Shaping a minibinder for an Olsenella cupin

The target is a ChrR-like cupin domain-containing protein from Olsenella: MGKSQNGVTVFLPQDLNPAEHVFVSPRSGAKHQAITLHDDPKTGMNVQLTRYEKGMPLSVHTHESGKGMYVLRGTLHTDQGDLPAGSFVWWDAGTPMFHGATAAEDVDVLFIMDGPFDISYTGDVERV

The starting design is a 63-residue minibinder: SEEEEELVEEIREALEELAKQEPTQNQAIQVLIFVGEDLFPGMAPNTIADVVQRIVREYFAKR

This is the structural model for those sequences.
């Protein structure tokens, strides 16, 4: 959990392990691993550090807000190909996308959405 | 439908558990869509997303 003081919030490296910020799905035990770093109630923009698990199917979707990802660790499998650690991608609002891990390993990303979260699915699925 | 009624029930239960973590609205929507897709893999994803957003909006509007 970050520390907030005088309008400033700081997360130190020990606060940034997605494996410690988990919601476990009740039937399968599947894990949603994400840390909210910023969430602006006025605009809805939000920033998260997210871990996607390897081997998960990737649904093609759109958002009404712009969305970006900086690849912190691993490889991000996307509609634009595989993006190694150190890559940055931005999808403008309304642009179809998929993104997630490869079959080989999990991926950690810094996730930015420039407005409130929404999602619409096209029905297409990319299998890894 | 009967399956949609099951979805609503499961999402409400998951939200009660997630609420213990004091989520934001954005976080709750993302987590609960993940849960819905895991529990109901044959259901149309947009149906899941619509149900989740409705339940979460009601929850945060009352707080």
């Amino acid at each position: 959990m970050g520390k907030s003081q005088n309008g400033v919030t700081v997360f130190l490296p020990q606060d940034l392990n997605p494996a410690e910020h988990v919601f476990v799905s009740p039937r399968s035990g599947a894990k949603h691993q994400a840390i909210t770093l910023h969430d602006d109630p006025k605009t809805g923009m939000n920033v998260q550090l997210t871990r996607y698990e390897k081997g998960m199917p990737l649904s093609v979707h759109t958002h009404e807000s712009g969305k970006g990802m900086y690849v912190l660790r691993g490889t991000l499998h996307t509609d634009q190909g595989d993006l190694p650690a150190g890559s940055f991608v931005w999808w403008d609002a309304g642009t179809p996308m998929f993104h997630g891990a490869t079959a080989a390993e999990d991926v950690d990303v810094l996730f930015i959405m420039d407005g409130p979260f929404d999602i619409s699915y096209t029905g297409d699925v990319e299998r890894v | 439908s009967e399956e949609e009624e099951e979805l609503v029930e499961e999402i409400r239960e998951a939200l009660e558990e997630l609420a213990k973590q004091e989520p934001t609205q954005n976080q709750a929507i993302q987590v609960l869509i993940f849960v819905g897709e895991d529990l109901f893999p044959g259901m149309a994803p947009n149906t899941i997303a619509d149900v989740v957003q409705r339940i979460v909006r009601e929850y945060f509007a009352k707080r």

The site combines target strands, carrying F23, S25, H32 and D39, with loops around S28 and F117. The binder lays its second helix across this surface, with further contacts from its other helices and a loop. Every structure and binding effect described here is computed, and none is measured.

Can you tell me whether A14->L + V31->M improves or worsens predicted binding? It improves it, and this mutant becomes the running best. On the binder's second helix, M31 rests against target F23 and H32 as valine does, and its longer, flexible chain may fit those rings better. On the first helix, A14 grazes target F23, while L14 has no lasting contact. Methionine is the tempting explanation, but neither substitution is tested alone.

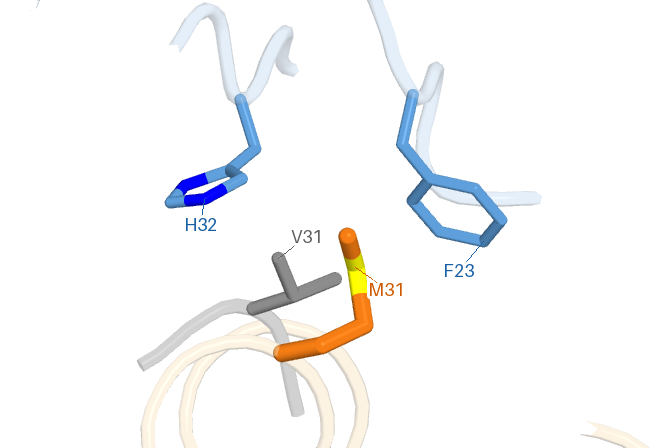
V31->M beside target F23 and H32, with the old side chain gray, the new one orange and target residues blue. These views use one predicted model apiece and draw its polar contacts as dashes; the discussion ignores those that don't recur across predictions.

Does Q30->Y + D38->W make a better or a worse binder in the model? A far worse one. In the second helix, Q30 hydrogen-bonds to target Q48, and D38 to the target's S25, R27 and S28. Tyrosine lies against target H32, Q48, F111 and F117, and tryptophan against A30 and M56, but those hydrogen bonds vanish and the binder shifts. Aromatic bulk seems a poor trade for them.

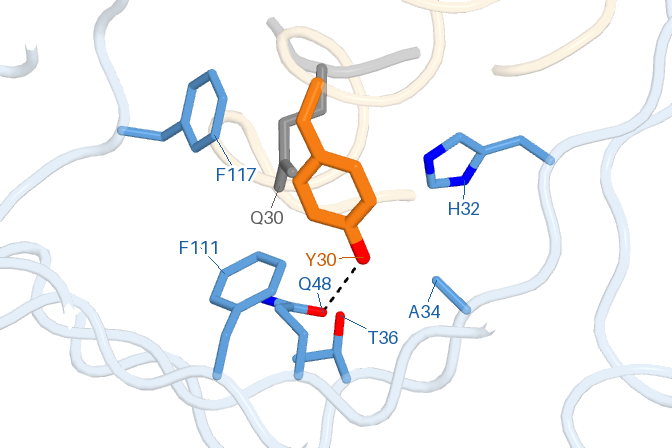
Q30->Y among target H32, Q48, F111 and F117.

How does D38->N + R57->H change predicted affinity? It lowers it. Asparagine has nearly the shape of aspartate, yet it loses the hydrogen bonds and only brushes target S28 and A30. The binder's third helix also loses the faint contact of R57 with target F117 and D118. The charged carboxylate at 38 may be what matters, though the pair leaves the blame unsettled.

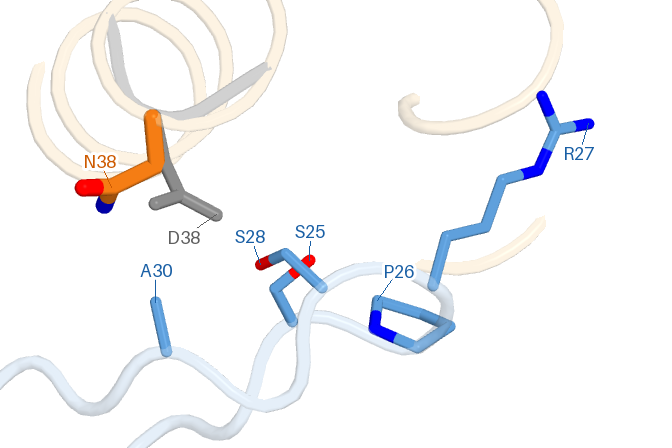
D38->N beside target S25, R27, S28 and A30.

Give me a call on T24->K + N26->Y: keep, cut, or indifferent? Cut; predicted binding is far worse. The binder's loop residue T24 and nearby N26 both hydrogen-bond to target D39, and N26 also bonds to the backbone of target G44 and F117. The mutant cannot be placed reliably on the target, so its contacts are unknown. Perhaps this polar corner has no room for larger side chains.

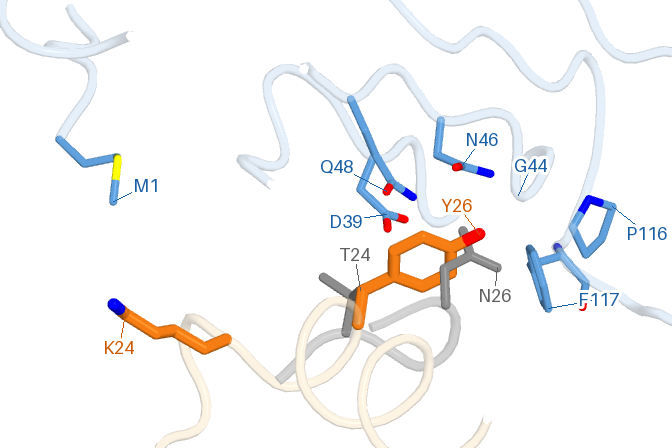
T24->K + N26->Y laid onto the earlier design's pose, near target D39, G44, N46 and F117.

Does Q27->N improve or worsen modelled binding? It worsens it. From the binder's second helix, Q27 hydrogen-bonds to target T36. Asparagine offers the same amide on a chain one carbon shorter and hardly reaches that threonine, which may leave a polar group without a partner.

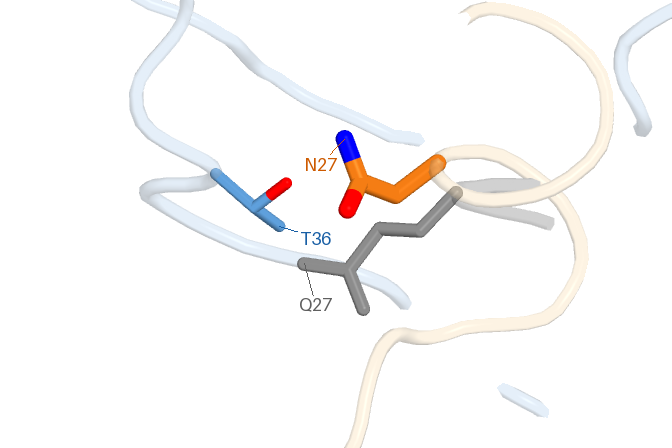
Q27->N next to target T36.

Would you expect a better or a worse binder from D38->E? A worse one, by prediction. Glutamate keeps the charge and still hydrogen-bonds to target S25 and S28, but it loses the bonds to the target backbone at R27 and S28. Binder F34 also leaves target F23 and S25, and new salt bridges from binder E10 and E13 to target R27 do not rescue the mutant. Length appears to matter even when charge is preserved.

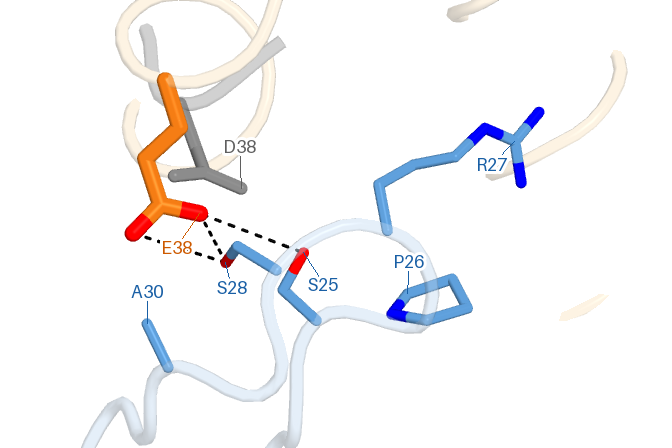
D38->E beside target S25, R27 and S28.

What does E37->R do to computed affinity? It leaves it about unchanged, so the running best stays. On the second helix, E37 hydrogen-bonds to target Y121. Arginine instead leans on that ring and bonds to target S59. One set of contacts plausibly replaces the other, despite the reversed charge.

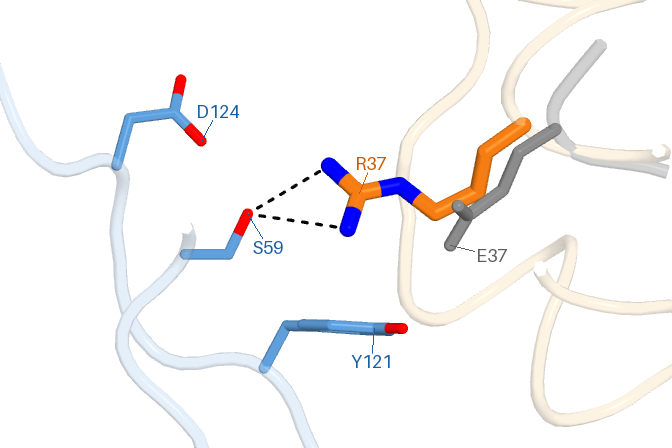
E37->R with target S59, Y121 and D124.

Keep, cut, or indifferent for I29->M + D38->L? Cut; modelled binding worsens. Second-helix residue 29 meets target F117 whether it is isoleucine or methionine. Leucine at 38 touches target A30, but its side chain cannot hydrogen-bond to the serines or the loop backbone. That loss is the likelier cause, although the substitutions are not separated.

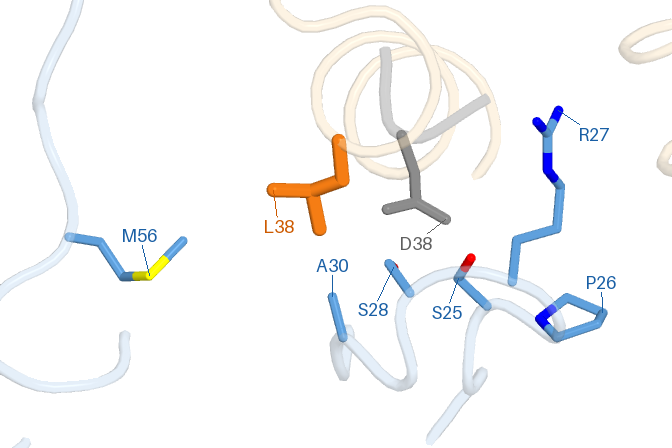
D38->L near target S25, S28, A30 and M56.

Can you say whether T24->N + L39->W helps or hurts predicted binding? It hurts. Binder N24 still hydrogen-bonds to target D39, though binder N26 sits less snugly against target D39 and N46. At the end of the second helix, L39 only skims target P26, whereas tryptophan covers P26 and R27 and bonds to S25. With gains as well as losses, the contacts do not clearly explain the result.

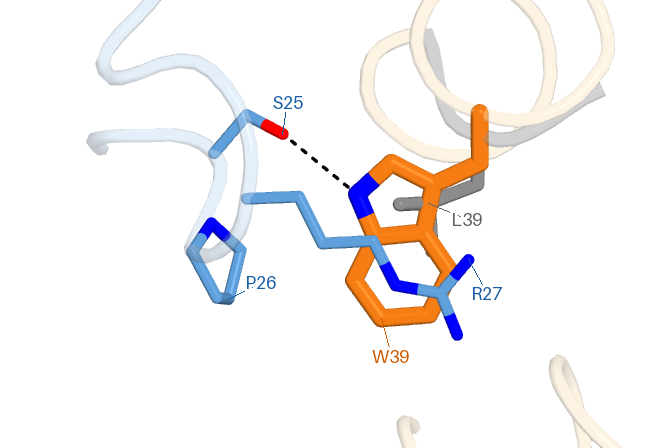
L39->W beside target S25, P26 and R27.

Is I29->S + F34->Y predicted to give a better or a worse binder? A worse one. Serine still touches target F117, but offers the ring less nonpolar surface than isoleucine. Midway along the second helix, F34 spans target F23, S25, A30, K31 and H32. Tyrosine gains a hydrogen bond to the K31 backbone while giving up F23 and S25. Either substitution could be responsible.

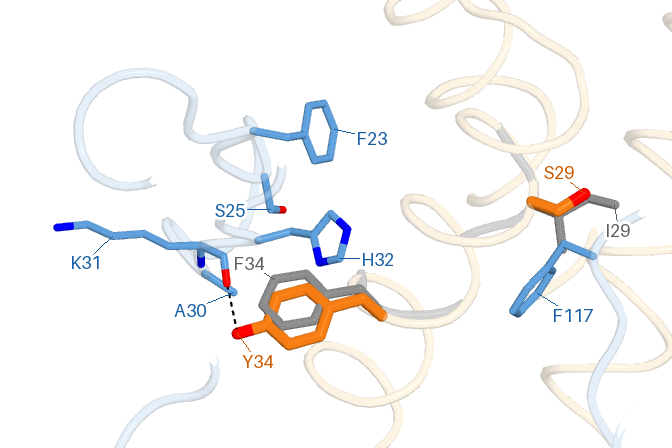
I29->S + F34->Y with target F23, S25, A30, K31, H32 and F117.

How does D38->W alone change expected affinity? It lowers it sharply. The aspartate's hydrogen bonds around the target's S25 to S28 turn give way to simple contact with target A30. So tryptophan can do great damage without its earlier partner Q30->Y, probably because a large ring cannot sit where a small carboxylate does.

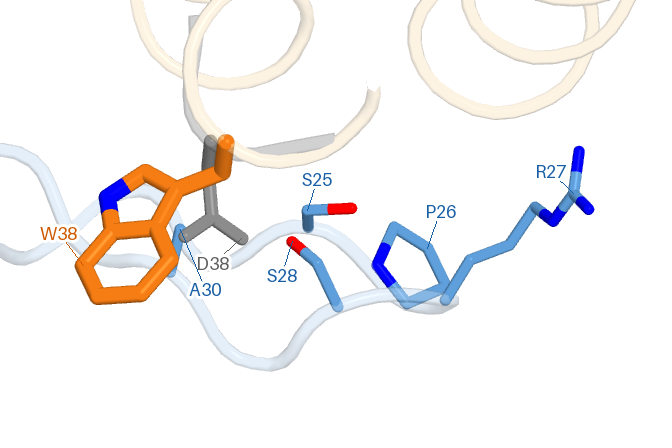
D38->W beside target S25, R27, S28 and A30.

What is your call on V35->I + E37->V? Cut; predicted binding is much worse. On the second helix, isoleucine keeps the contact of V35 with target F23 and adds S25. Valine at 37 loses the hydrogen bond to target Y121, and binder D38 loses its bond to the target's R27 backbone. Arginine at 37 gives up the Y121 bond harmlessly, so that loss alone is no explanation. Valine supplies little in its place and generally suits helices poorly, but isoleucine may share the blame.

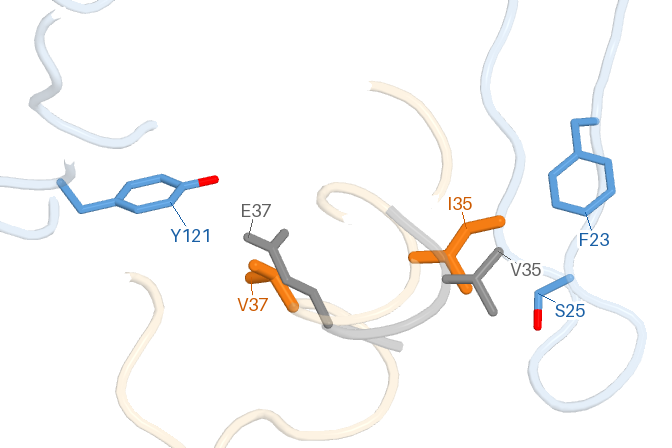
V35->I + E37->V with target F23, S25 and Y121.

Does Q53->M improve or worsen computed binding? It improves it, and joins L14 and M31 in the new running best. On the third helix, Q53 lies against target D118 and hydrogen-bonds to the backbone of I119. Methionine keeps the D118 contact and drops the bond, so the contacts do not account for the gain.

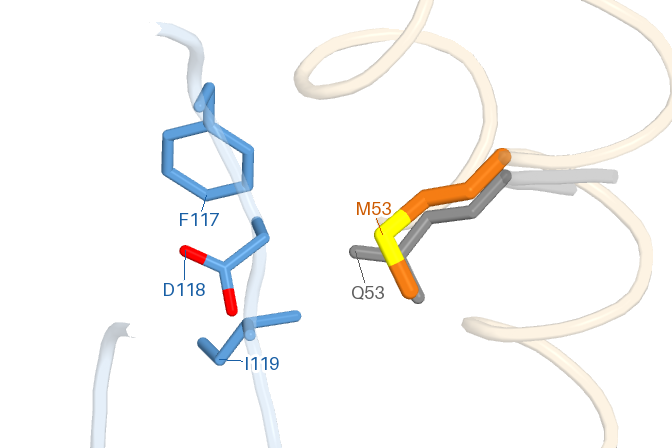
Q53->M near target F117, D118 and I119.

Could you judge whether L39->M makes a better or a worse binder? Neither; it is predicted to stay comparable, and leucine is retained. Both side chains rest on target P26 in this comparison. Some contacts shuffle elsewhere, but the proline ring seems content with either nonpolar neighbour.

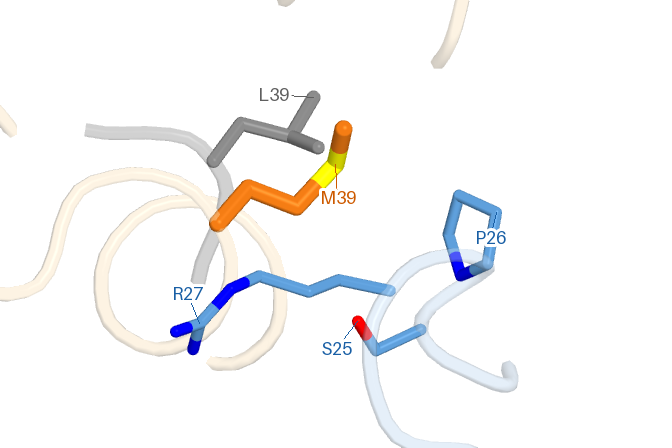
L39->M beside target S25, P26 and R27.

How does Q27->L change predicted affinity? It leaves it about the same, and glutamine stays. Leucine gives up the hydrogen bond to target T36 and sits loosely near H32, A34, T36 and Q48. The bond therefore looks dispensable, and losing it cannot fully explain the asparagine result. An unpaired amide may cost more here than a nonpolar side chain does.

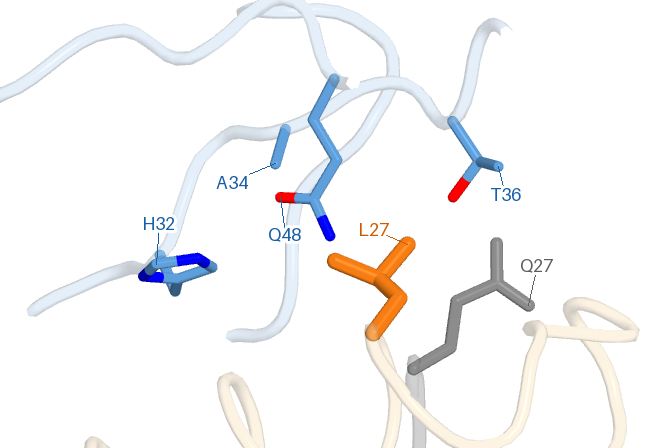
Q27->L among target H32, A34, T36 and Q48.

And T24->N alone: keep, cut, or indifferent? Cut; modelled binding worsens. Asparagine stays against target D39 but lacks threonine's hydrogen bond, and binder N26 loosens against that same aspartate. In the earlier mutant with L39->W, N24 keeps the bond, yet N26 loosens there too. Threonine may simply fit this loop better, though the contacts are not decisive, since N26 also loosens in neutral mutants.

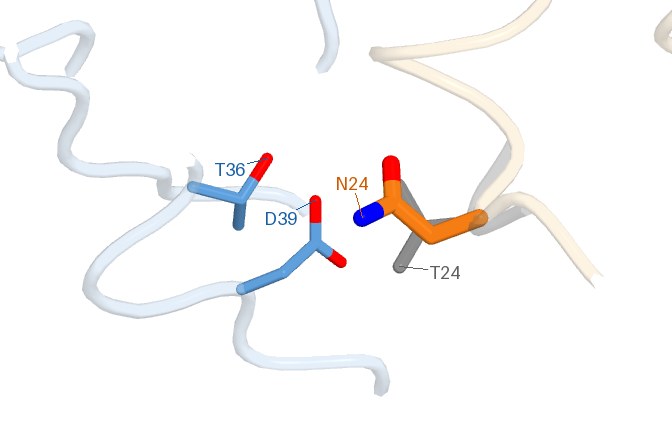
T24->N near target T36 and D39.

The best design overall carries A14->L + V31->M + Q53->M. Its interface is modelled with confidence, and it is predicted to bind far better than the start.

Its sequence is: SEEEEELVEEIRELLEELAKQEPTQNQAIQMLIFVGEDLFPGMAPNTIADVVMRIVREYFAKR

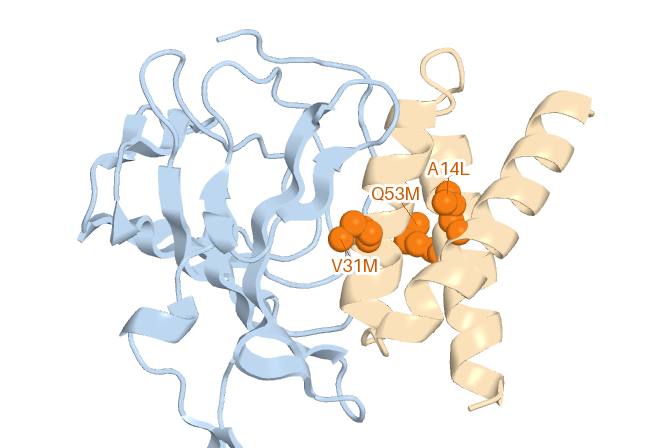
The final complex, with the target pale blue, the binder pale orange and the side chains that differ from the start as orange spheres.

So what does this target want from a binder? The predictions favor a second helix held at both ends by compact polar side chains. At one end, binder T24 and N26 meet target D39. At the other, binder D38 fits the target's S25 to S28 turn, and every mutant that replaces it fares worse, even with glutamate. Between them, the favored design presents nonpolar side chains: I29 to target F117, and M31, F34 and V35 to the surface around target F23 and H32. Binder Q30 adds a hydrogen bond to target Q48. The gain with M31 is established only alongside L14, while M53, beside target D118, helps on its own.

The predictions tolerate leucine at binder position 27, arginine at 37 and methionine at 39. They disfavor asparagine at 24 or 27 and, strongly, tryptophan at 38. Among the pairs, they weigh against I29->S + F34->Y, and heavily against T24->K + N26->Y and V35->I + E37->V. Above all, they favor keeping bulk away from the small polar anchors.